The target is a DUF7668 domain-containing protein from Sphingomonas, possibly just one domain of it: MTPDAIEKVVFRLLEALADGEYATAIRKCSNSRLTADDLDRTISIYGRTIIKPPLHLFEHLDCVAIQGRADPAWSVRAPLWTLEEGRSDLTLELTVTEVNRSLFTEIDDLKVM

The starting binder is a nanobody, numbered sequentially along its chain: QVQLVESGGGLVQSGDSLRLSCTASGRISDLLRVGWYRQAPGKRRELVADIMRTGSINYADSVKGRFTISRDNTKDTVYLQMNSLKPEDTAVYYCNAVTLSRLEMYWGKGTQVTVSS

Computed backbone of the complex, before any changes:
Amino acid sequence: MTPDAIEKVVFRLLEALADGEYATAIRKCSNSRLTADDLDRTISIYGRTIIKPPLHLFEHLDCVAIQGRADPAWSVRAPLWTLEEGRSDLTLELTVTEVNRSLFTEIDDLKVM
Amino acid sequence: QVQLVESGGGLVQSGDSLRLSCTASGRISDLLRVGWYRQAPGKRRELVADIMRTGSINYADSVKGRFTISRDNTKDTVYLQMNSLKPEDTAVYYCNAVTLSRLEMYWGKGTQVTVSS
Repeated sequence: MTPDAIEKVVFRLLEALADGEYATAIRKCSNSRLTADDLDRTISIYGRTIIKPPLHLFEHLDCVAIQGRADPAWSVRAPLWTLEEGRSDLTLELTVTEVNRSLFTEIDDLKVM
Repeated sequence: QVQLVESGGGLVQSGDSLRLSCTASGRISDLLRVGWYRQAPGKRRELVADIMRTGSINYADSVKGRFTISRDNTKDTVYLQMNSLKPEDTAVYYCNAVTLSRLEMYWGKGTQVTVSS
């Protein structure tokens, strides 16, 4: 289990989203089911001000190990953060896979939980 | 498809109060966000107030302290209590909703509020 590594990946993704750097967020991932335009549209319609996450991010993540995989993998749900709400119900869903000590991240969805 | 029906607009004098209502065709507890916008003649439509499913509320600076948004989930209705009305508040007021699923935006037909001096 690499909780620090997962936290760092998620923090950098959420930081990019808070900065409106959607293409950068996609580039930080090995794969994505969403485009930069998908991220932009979802955040714009949500209608709150996305801010950078807190430094102790891991305690706010829902990380579940995926069973039956050849490589260790986790399903990660990460709430976004807003100026108006703090922790948001707008949630980034990721799959993180560890292959030979490297993390491979896929963006699965951005939706309200 | 969400239908939104506004009521409560009218002609009032400066300093008066009005309460606007917006009734949704579905359950408002299942919507992500409901709120009020207004558009005065020759101006762009602007946010007045909205309320998120989570309870987070936003107000435009021009109405803070005078207007209060609230909701009654049992009646599927959102209210805008407008106190200390000014001529500058004269506008068509529109109810707006964003669905939780698919994040689709819907608008009511609007209700006229006119504040005379």

The target site comprises helical residues Arg41, Thr42, Ile45 and Tyr46, loop residues Gly47 and Arg48, and strand residues Leu90, Asp109, Lys111 and Val112. All structures and effects on binding here are computed judgments of a modelled interface, not measurements.

Each mutant is made from, and compared with, the best design so far. Substituted residues and CDR loops are the binder's, and the partners they touch are the target's.

## Mutant 1

Thr54 in CDR2 hydrogen-bonds to Glu85, while in CDR3 Leu100 packs against Val112 and Leu103 against Thr42 and Ile45. What does Thr54Leu + Leu100Met + Leu103Ser do?

Result: Predicted binding is weaker, with no reliable pose. Losing a hydroxyl or leucine packing could matter, but the effects cannot be separated.

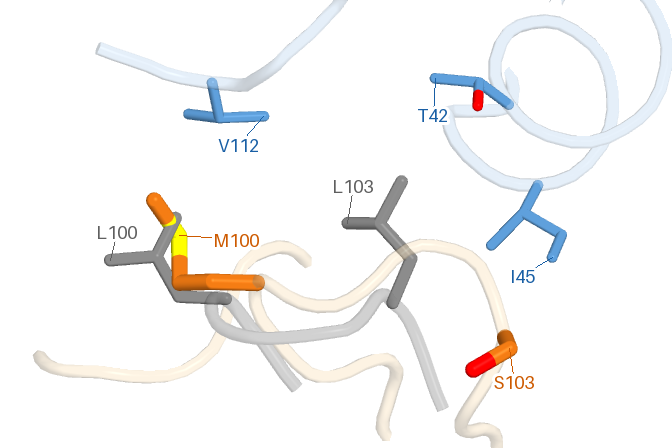
Leu103Ser and Leu100Met are overlaid on the earlier pose near Thr42, Ile45 and Val112, with old side chains gray, new ones orange and target residues blue. Throughout, dashed lines are the polar contacts of just the one model drawn; only those that persist from model to model count as bonds in the text.

## Mutant 2

Ser101 in CDR3 has no steady partner. How does Ser101Pro fare?

Result: It ranks better and is kept. Proline also lacks a steady partner, and the Thr54–Glu85 and Leu103–Thr42 contacts fade. The contacts do not explain the gain, though proline may stiffen the loop usefully.

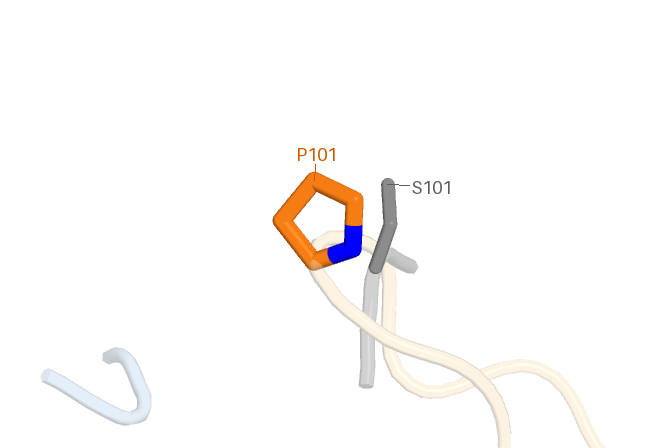
Ser101Pro is shown with no target residue close enough to draw.

## Mutant 3

Asn58 in CDR2 grazes Gly47 and Arg48. In CDR3, Arg102 brushes Arg41, and Leu103 lightly touches Arg41, Thr42, Ile45 and Val112. What follows from Asn58Thr + Arg102Ala + Leu103Trp?

Result: The mutant ranks far worse and cannot be placed confidently. Tryptophan may be too bulky, but no substitution is isolated.

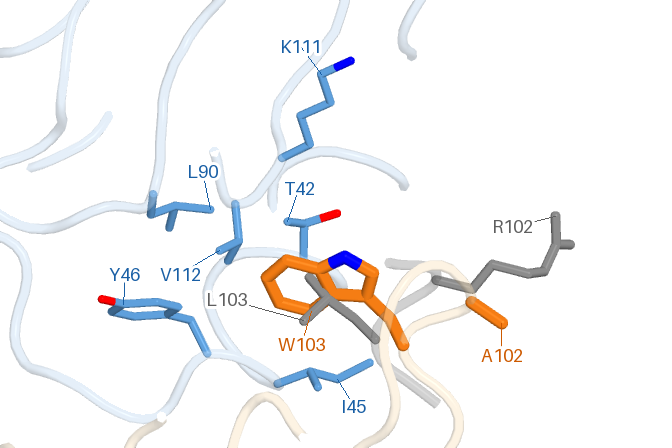
Leu103Trp and Arg102Ala are shown with Thr42, Ile45, Tyr46, Lys111 and Val112.

## Mutant 4

Arg33 in CDR1 hydrogen-bonds to the backbone of Ile45 and Tyr46. What is the effect of Arg33Lys?

Result: Predicted binding is improved, and lysine stays. It keeps the backbone bonds, despite lying near the similarly charged Arg48. Its slimmer tip may help the binder settle, since Leu103 and Met105 now pack against Ile45.

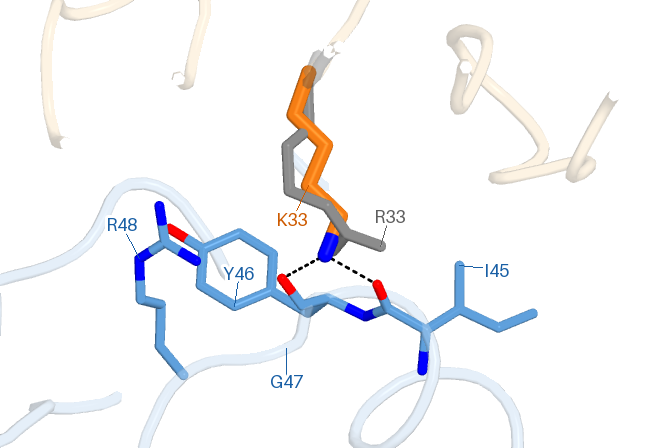
Arg33Lys is shown beside Ile45, Tyr46, Gly47 and Arg48.

## Mutant 5

Asp50 in CDR2 forms a salt bridge with Arg48. What happens with Asp50Pro?

Result: Predicted binding is much weaker, and the pose is uncertain. Proline removes the charge and may also distort the backbone.

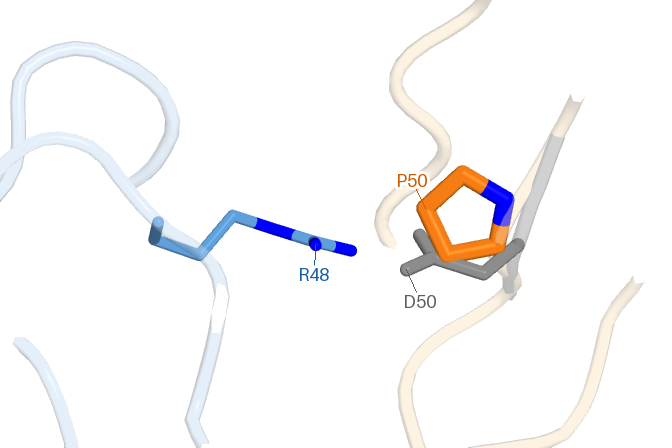
Asp50Pro is overlaid on the earlier pose beside Arg48.

## Mutant 6

Asn58 sits at the edge of Gly47, Arg48 and Glu84. How does Asn58Asp rank?

Result: It ranks worse. The new carboxylate lies near Glu84, suggesting repulsion in this setting.

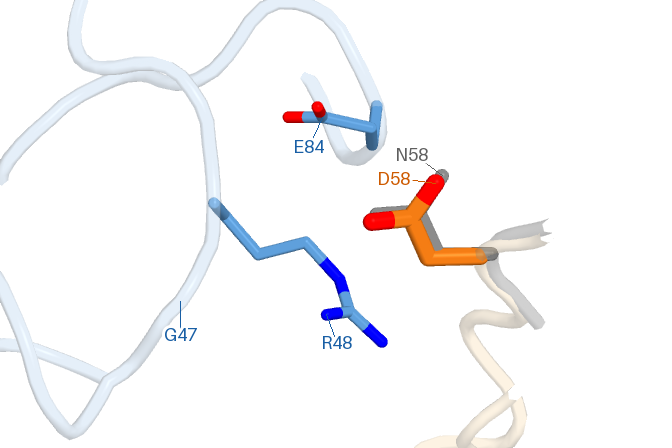
Asn58Asp is shown with Gly47, Arg48 and Glu84.

## Mutant 7

Leu32 in CDR1 rests against Tyr46 and Val112. What does Leu32Phe do?

Result: Predicted binding is reduced. The ring retains only Tyr46, and Arg53 loses its salt bridge to Asp89. CDR3 gains a Pro101–Val112 backbone bond, an Arg102–Asp109 salt bridge and Leu103–Val112 packing, apparently without compensating.

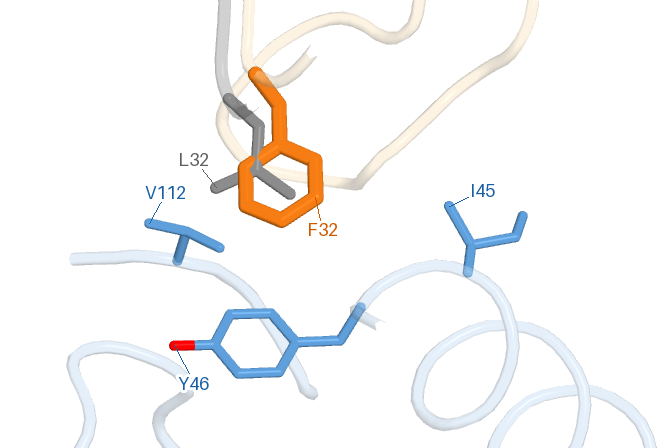
Leu32Phe is shown with Ile45, Tyr46 and Val112.

## Mutant 8

Arg53 in CDR2 pairs with the charge of Asp89. How does Arg53Trp compare?

Result: It is inferior by the score. Tryptophan hydrogen-bonds to Asp89 and packs against Val112, which seems a poor trade for the salt bridge.

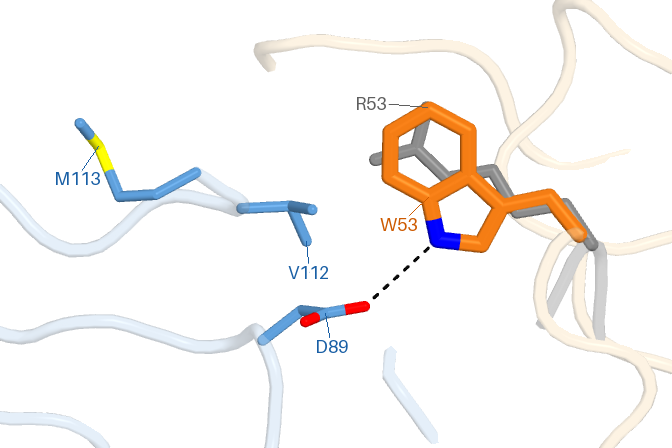
Arg53Trp is shown among Asp89, Val112 and Met113.

## Mutant 9

Thr54 now only skims Asp89. What comes of Thr54Asp?

Result: The substitution is predicted to be damaging. The pose shifts, perhaps because of the added charge near Asp89, leaving Asp54 grazing Arg48. Pro101–Val112 and Arg102–Asp109 bonds form, but Arg102 nears the positive Lys111, and the Leu32–Val112 and Lys33–Tyr46 contacts disappear.

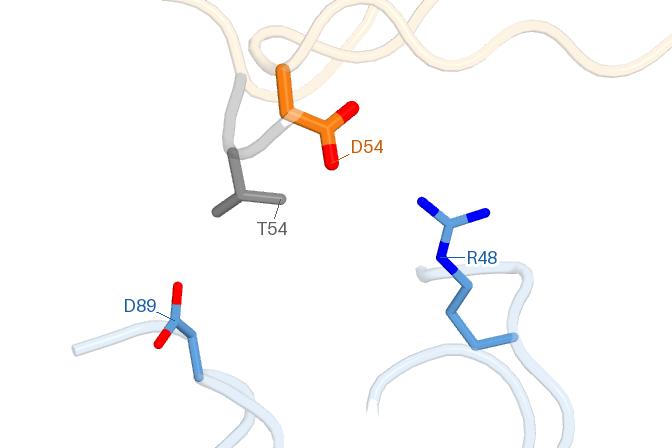
Thr54Asp is shown with Arg48 and Asp89.

## Mutant 10

Asp50 is still paired with Arg48. What is expected of Asp50Tyr?

Result: It ranks far worse, with no dependable pose. Tyrosine and proline both remove the acid, pointing to the salt bridge as important here, although each could also fit poorly.

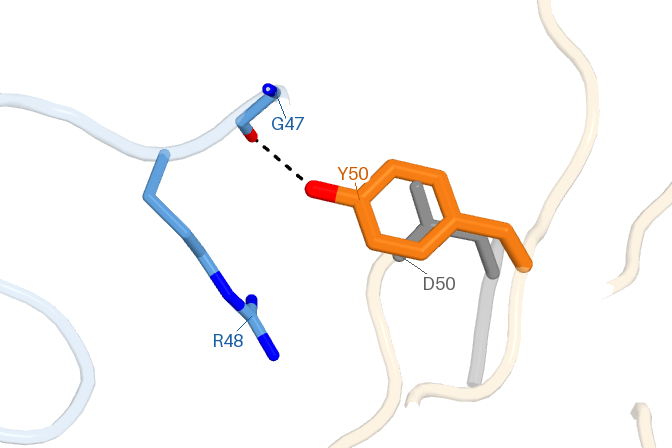
Asp50Tyr is shown beside Gly47 and Arg48.

## Mutant 11

Leu32 contacts Tyr46 and Val112, Ser56 in CDR2 hydrogen-bonds to Arg48 through backbone and side chain, and Asn58 grazes Gly47, Arg48 and Glu84. How does Leu32Phe + Ser56Val + Asn58Asp fare?

Result: Predicted binding is greatly reduced. In a shifted pose, Phe32 keeps only Tyr46, Val56 and Asp58 lack steady partners, and the Asp50–Arg48 and Lys33–Tyr46 bonds break. Releasing Arg48 probably outweighs new CDR3 contacts with Asp109, Lys111 and Val112, but Ser56Val is never tested alone.

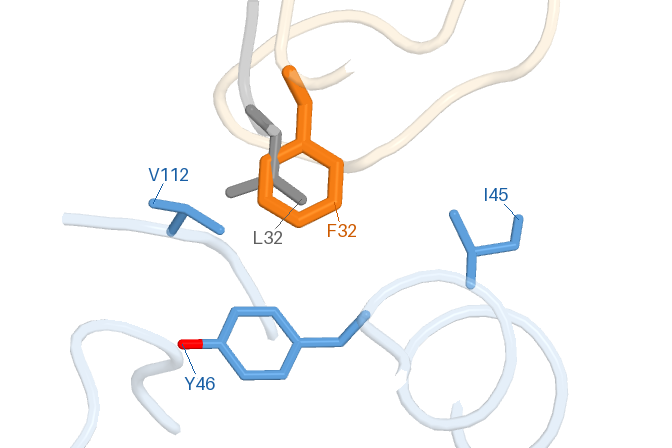
Leu32Phe is shown in this triple mutant with Ile45, Tyr46 and Val112.

## Mutant 12

Leu103 lies against Ile45. What does Leu103Gln change?

Result: The mutant is far inferior by the score. Glutamine still reaches Ile45, but Met105 no longer does. A polar amide probably suits this hydrophobic patch poorly.

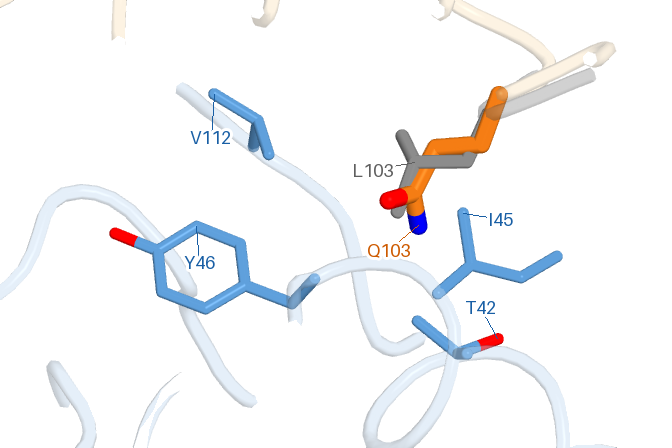
Leu103Gln is shown with Thr42, Ile45, Tyr46 and Val112.

## Mutant 13

Asn58 remains in slight contact with Gly47, Arg48 and Glu84. What about Asn58Ser?

Result: Predicted binding is essentially unchanged, and asparagine stays. Serine just brushes Arg48, suggesting that neither neutral residue contributes much.

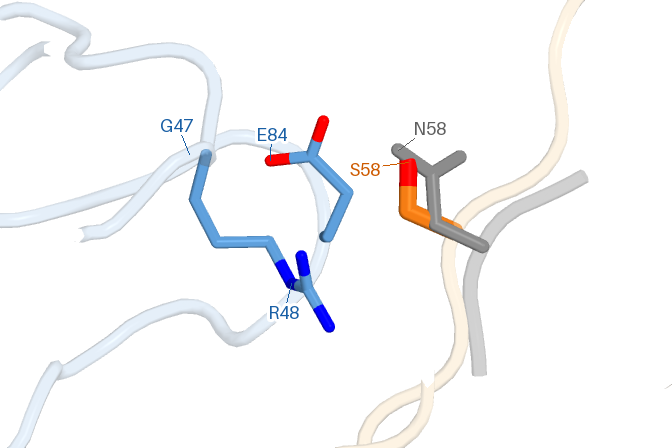
Asn58Ser is shown near Gly47, Arg48 and Glu84.

## Mutant 14

Met52 in CDR2 packs against Tyr46 and Arg48, Asn58 grazes Gly47, Arg48 and Glu84, and Met105 in CDR3 packs against Ile45. What does Met52Arg + Asn58Asp + Met105Gln do?

Result: Predicted binding is stronger, and all three are carried forward. Arg52 hydrogen-bonds to the Tyr46 backbone and packs against Arg48 despite their like charges. Asp58 forms a salt bridge with Arg48, and Gln105 keeps Ile45. Pro101 engages Lys111 and Val112, and Arg102 pairs with Asp109. Leu32 leaves Val112, while Lys33 withdraws from Tyr46 and Arg48.

Asn58Asp alone ranked worse, so its value may depend on a positive neighbor such as Arg52. No single substitution can take the credit.

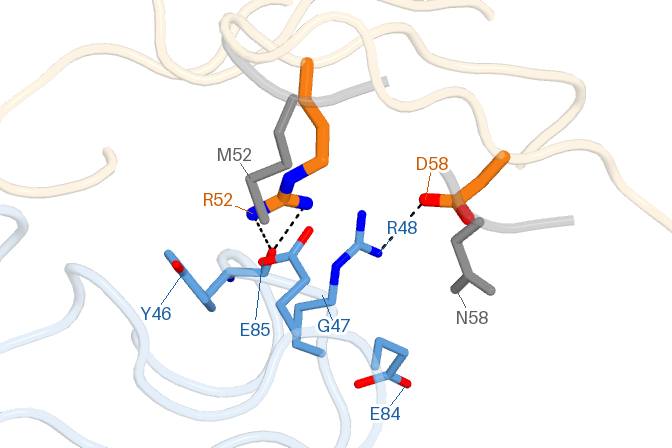
Met52Arg and Asn58Asp are shown with Tyr46, Arg48, Glu84 and Glu85.

## Mutant 15

Arg52 contacts Tyr46 and Arg48, Asp58 pairs with Arg48, and Leu103 packs against Thr42, Tyr46 and Val112. How does Arg52Lys + Asp58Ala + Leu103Arg rank?

Result: It ranks far worse and yields no trustworthy pose. Removing a salt bridge and putting charge on a hydrophobic patch are plausible causes, though neither is isolated.

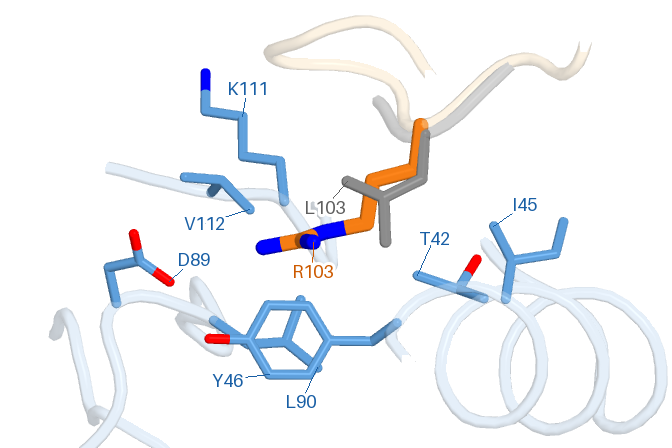
Leu103Arg is overlaid on the earlier pose near Thr42, Ile45, Tyr46 and Val112.

## Mutant 16

Arg102 forms a salt bridge with Asp109, close to the positive Lys111. What is the effect of Arg102Phe?

Result: Predicted binding is weaker. Phenylalanine packs against Lys111 and avoids repulsion, but the lost salt bridge appears to be worth more.

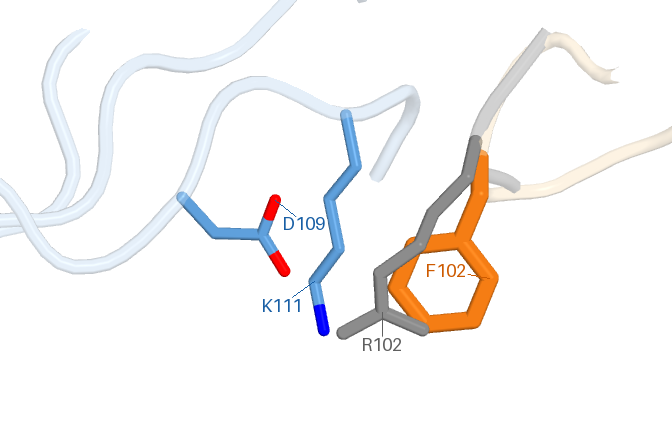
Arg102Phe is shown with Asp109 and Lys111.

## Mutant 17

Leu32 now packs only against Tyr46. What does Leu32Phe do in this setting?

Result: It is predicted to be advantageous and is kept. The ring spans Tyr46 and Val112, and Lys33 gains packing against Ile45, although the Arg53–Asp89 bridge is lost. In mutants 7 and 11 this substitution gave up Val112, whereas here it regains it, which probably explains the reversal.

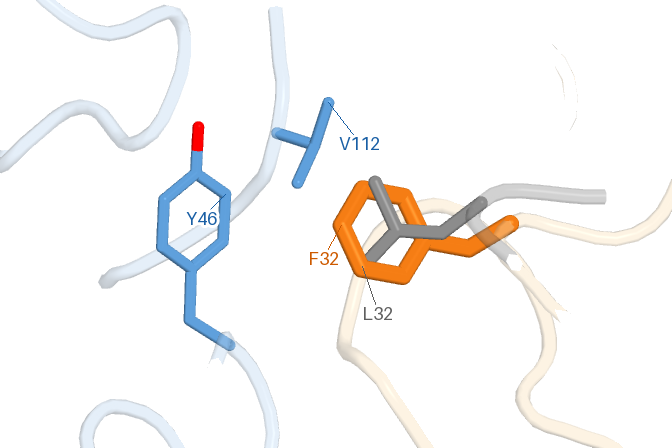
Leu32Phe is shown against Tyr46 and Val112.

## The overall best design

Mutant 17 carries Leu32Phe + Arg33Lys + Met52Arg + Asn58Asp + Ser101Pro + Met105Gln. It ranks far better than the start and has a confidently predicted interface.

Its sequence is: QVQLVESGGGLVQSGDSLRLSCTASGRISDLFKVGWYRQAPGKRRELVADIRRTGSIDYADSVKGRFTISRDNTKDTVYLQMNSLKPEDTAVYYCNAVTLPRLEQYWGKGTQVTVSS

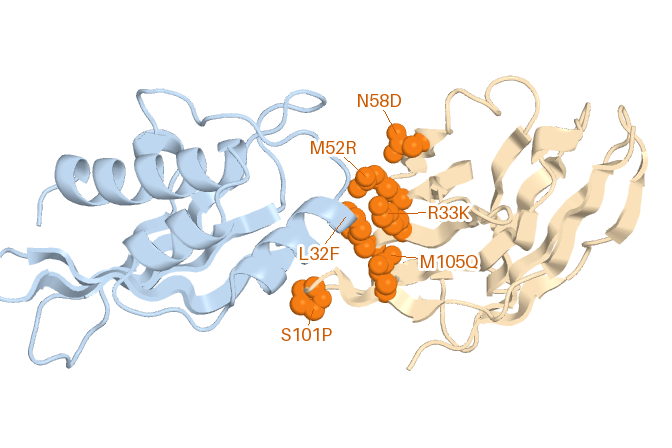
The final complex shows the target in pale blue, the binder in pale orange and the substituted side chains as orange spheres.

## What this target wants

The predictions favor hydrophobic cover over the target's Ile45, Tyr46 and Val112. Binder Leu103 reaches all three, supported by Val98, Leu100 and Gln105. Position 32 favors whichever of leucine or phenylalanine spans both Tyr46 and Val112.

Around this patch, they favor binder Lys33 and Arg52 donating hydrogen bonds to the target's backbone at Ile45 and Tyr46. They also favor an acidic partner for target Arg48, supplied first by Asp50 and finally by Asp58, alongside Arg52. At the target's strand, they favor Pro101, whose backbone bonds to Val112, and Arg102 opposite Asp109. Those last two contacts also occur in lower-ranked mutants, so they are not sufficient alone.

The predictions argue against a polar residue at binder position 103, proline or tyrosine at 50, tryptophan at 53, aspartate at 54 and phenylalanine at 102. Each verdict belongs to its setting, as positions 32 and 58 show.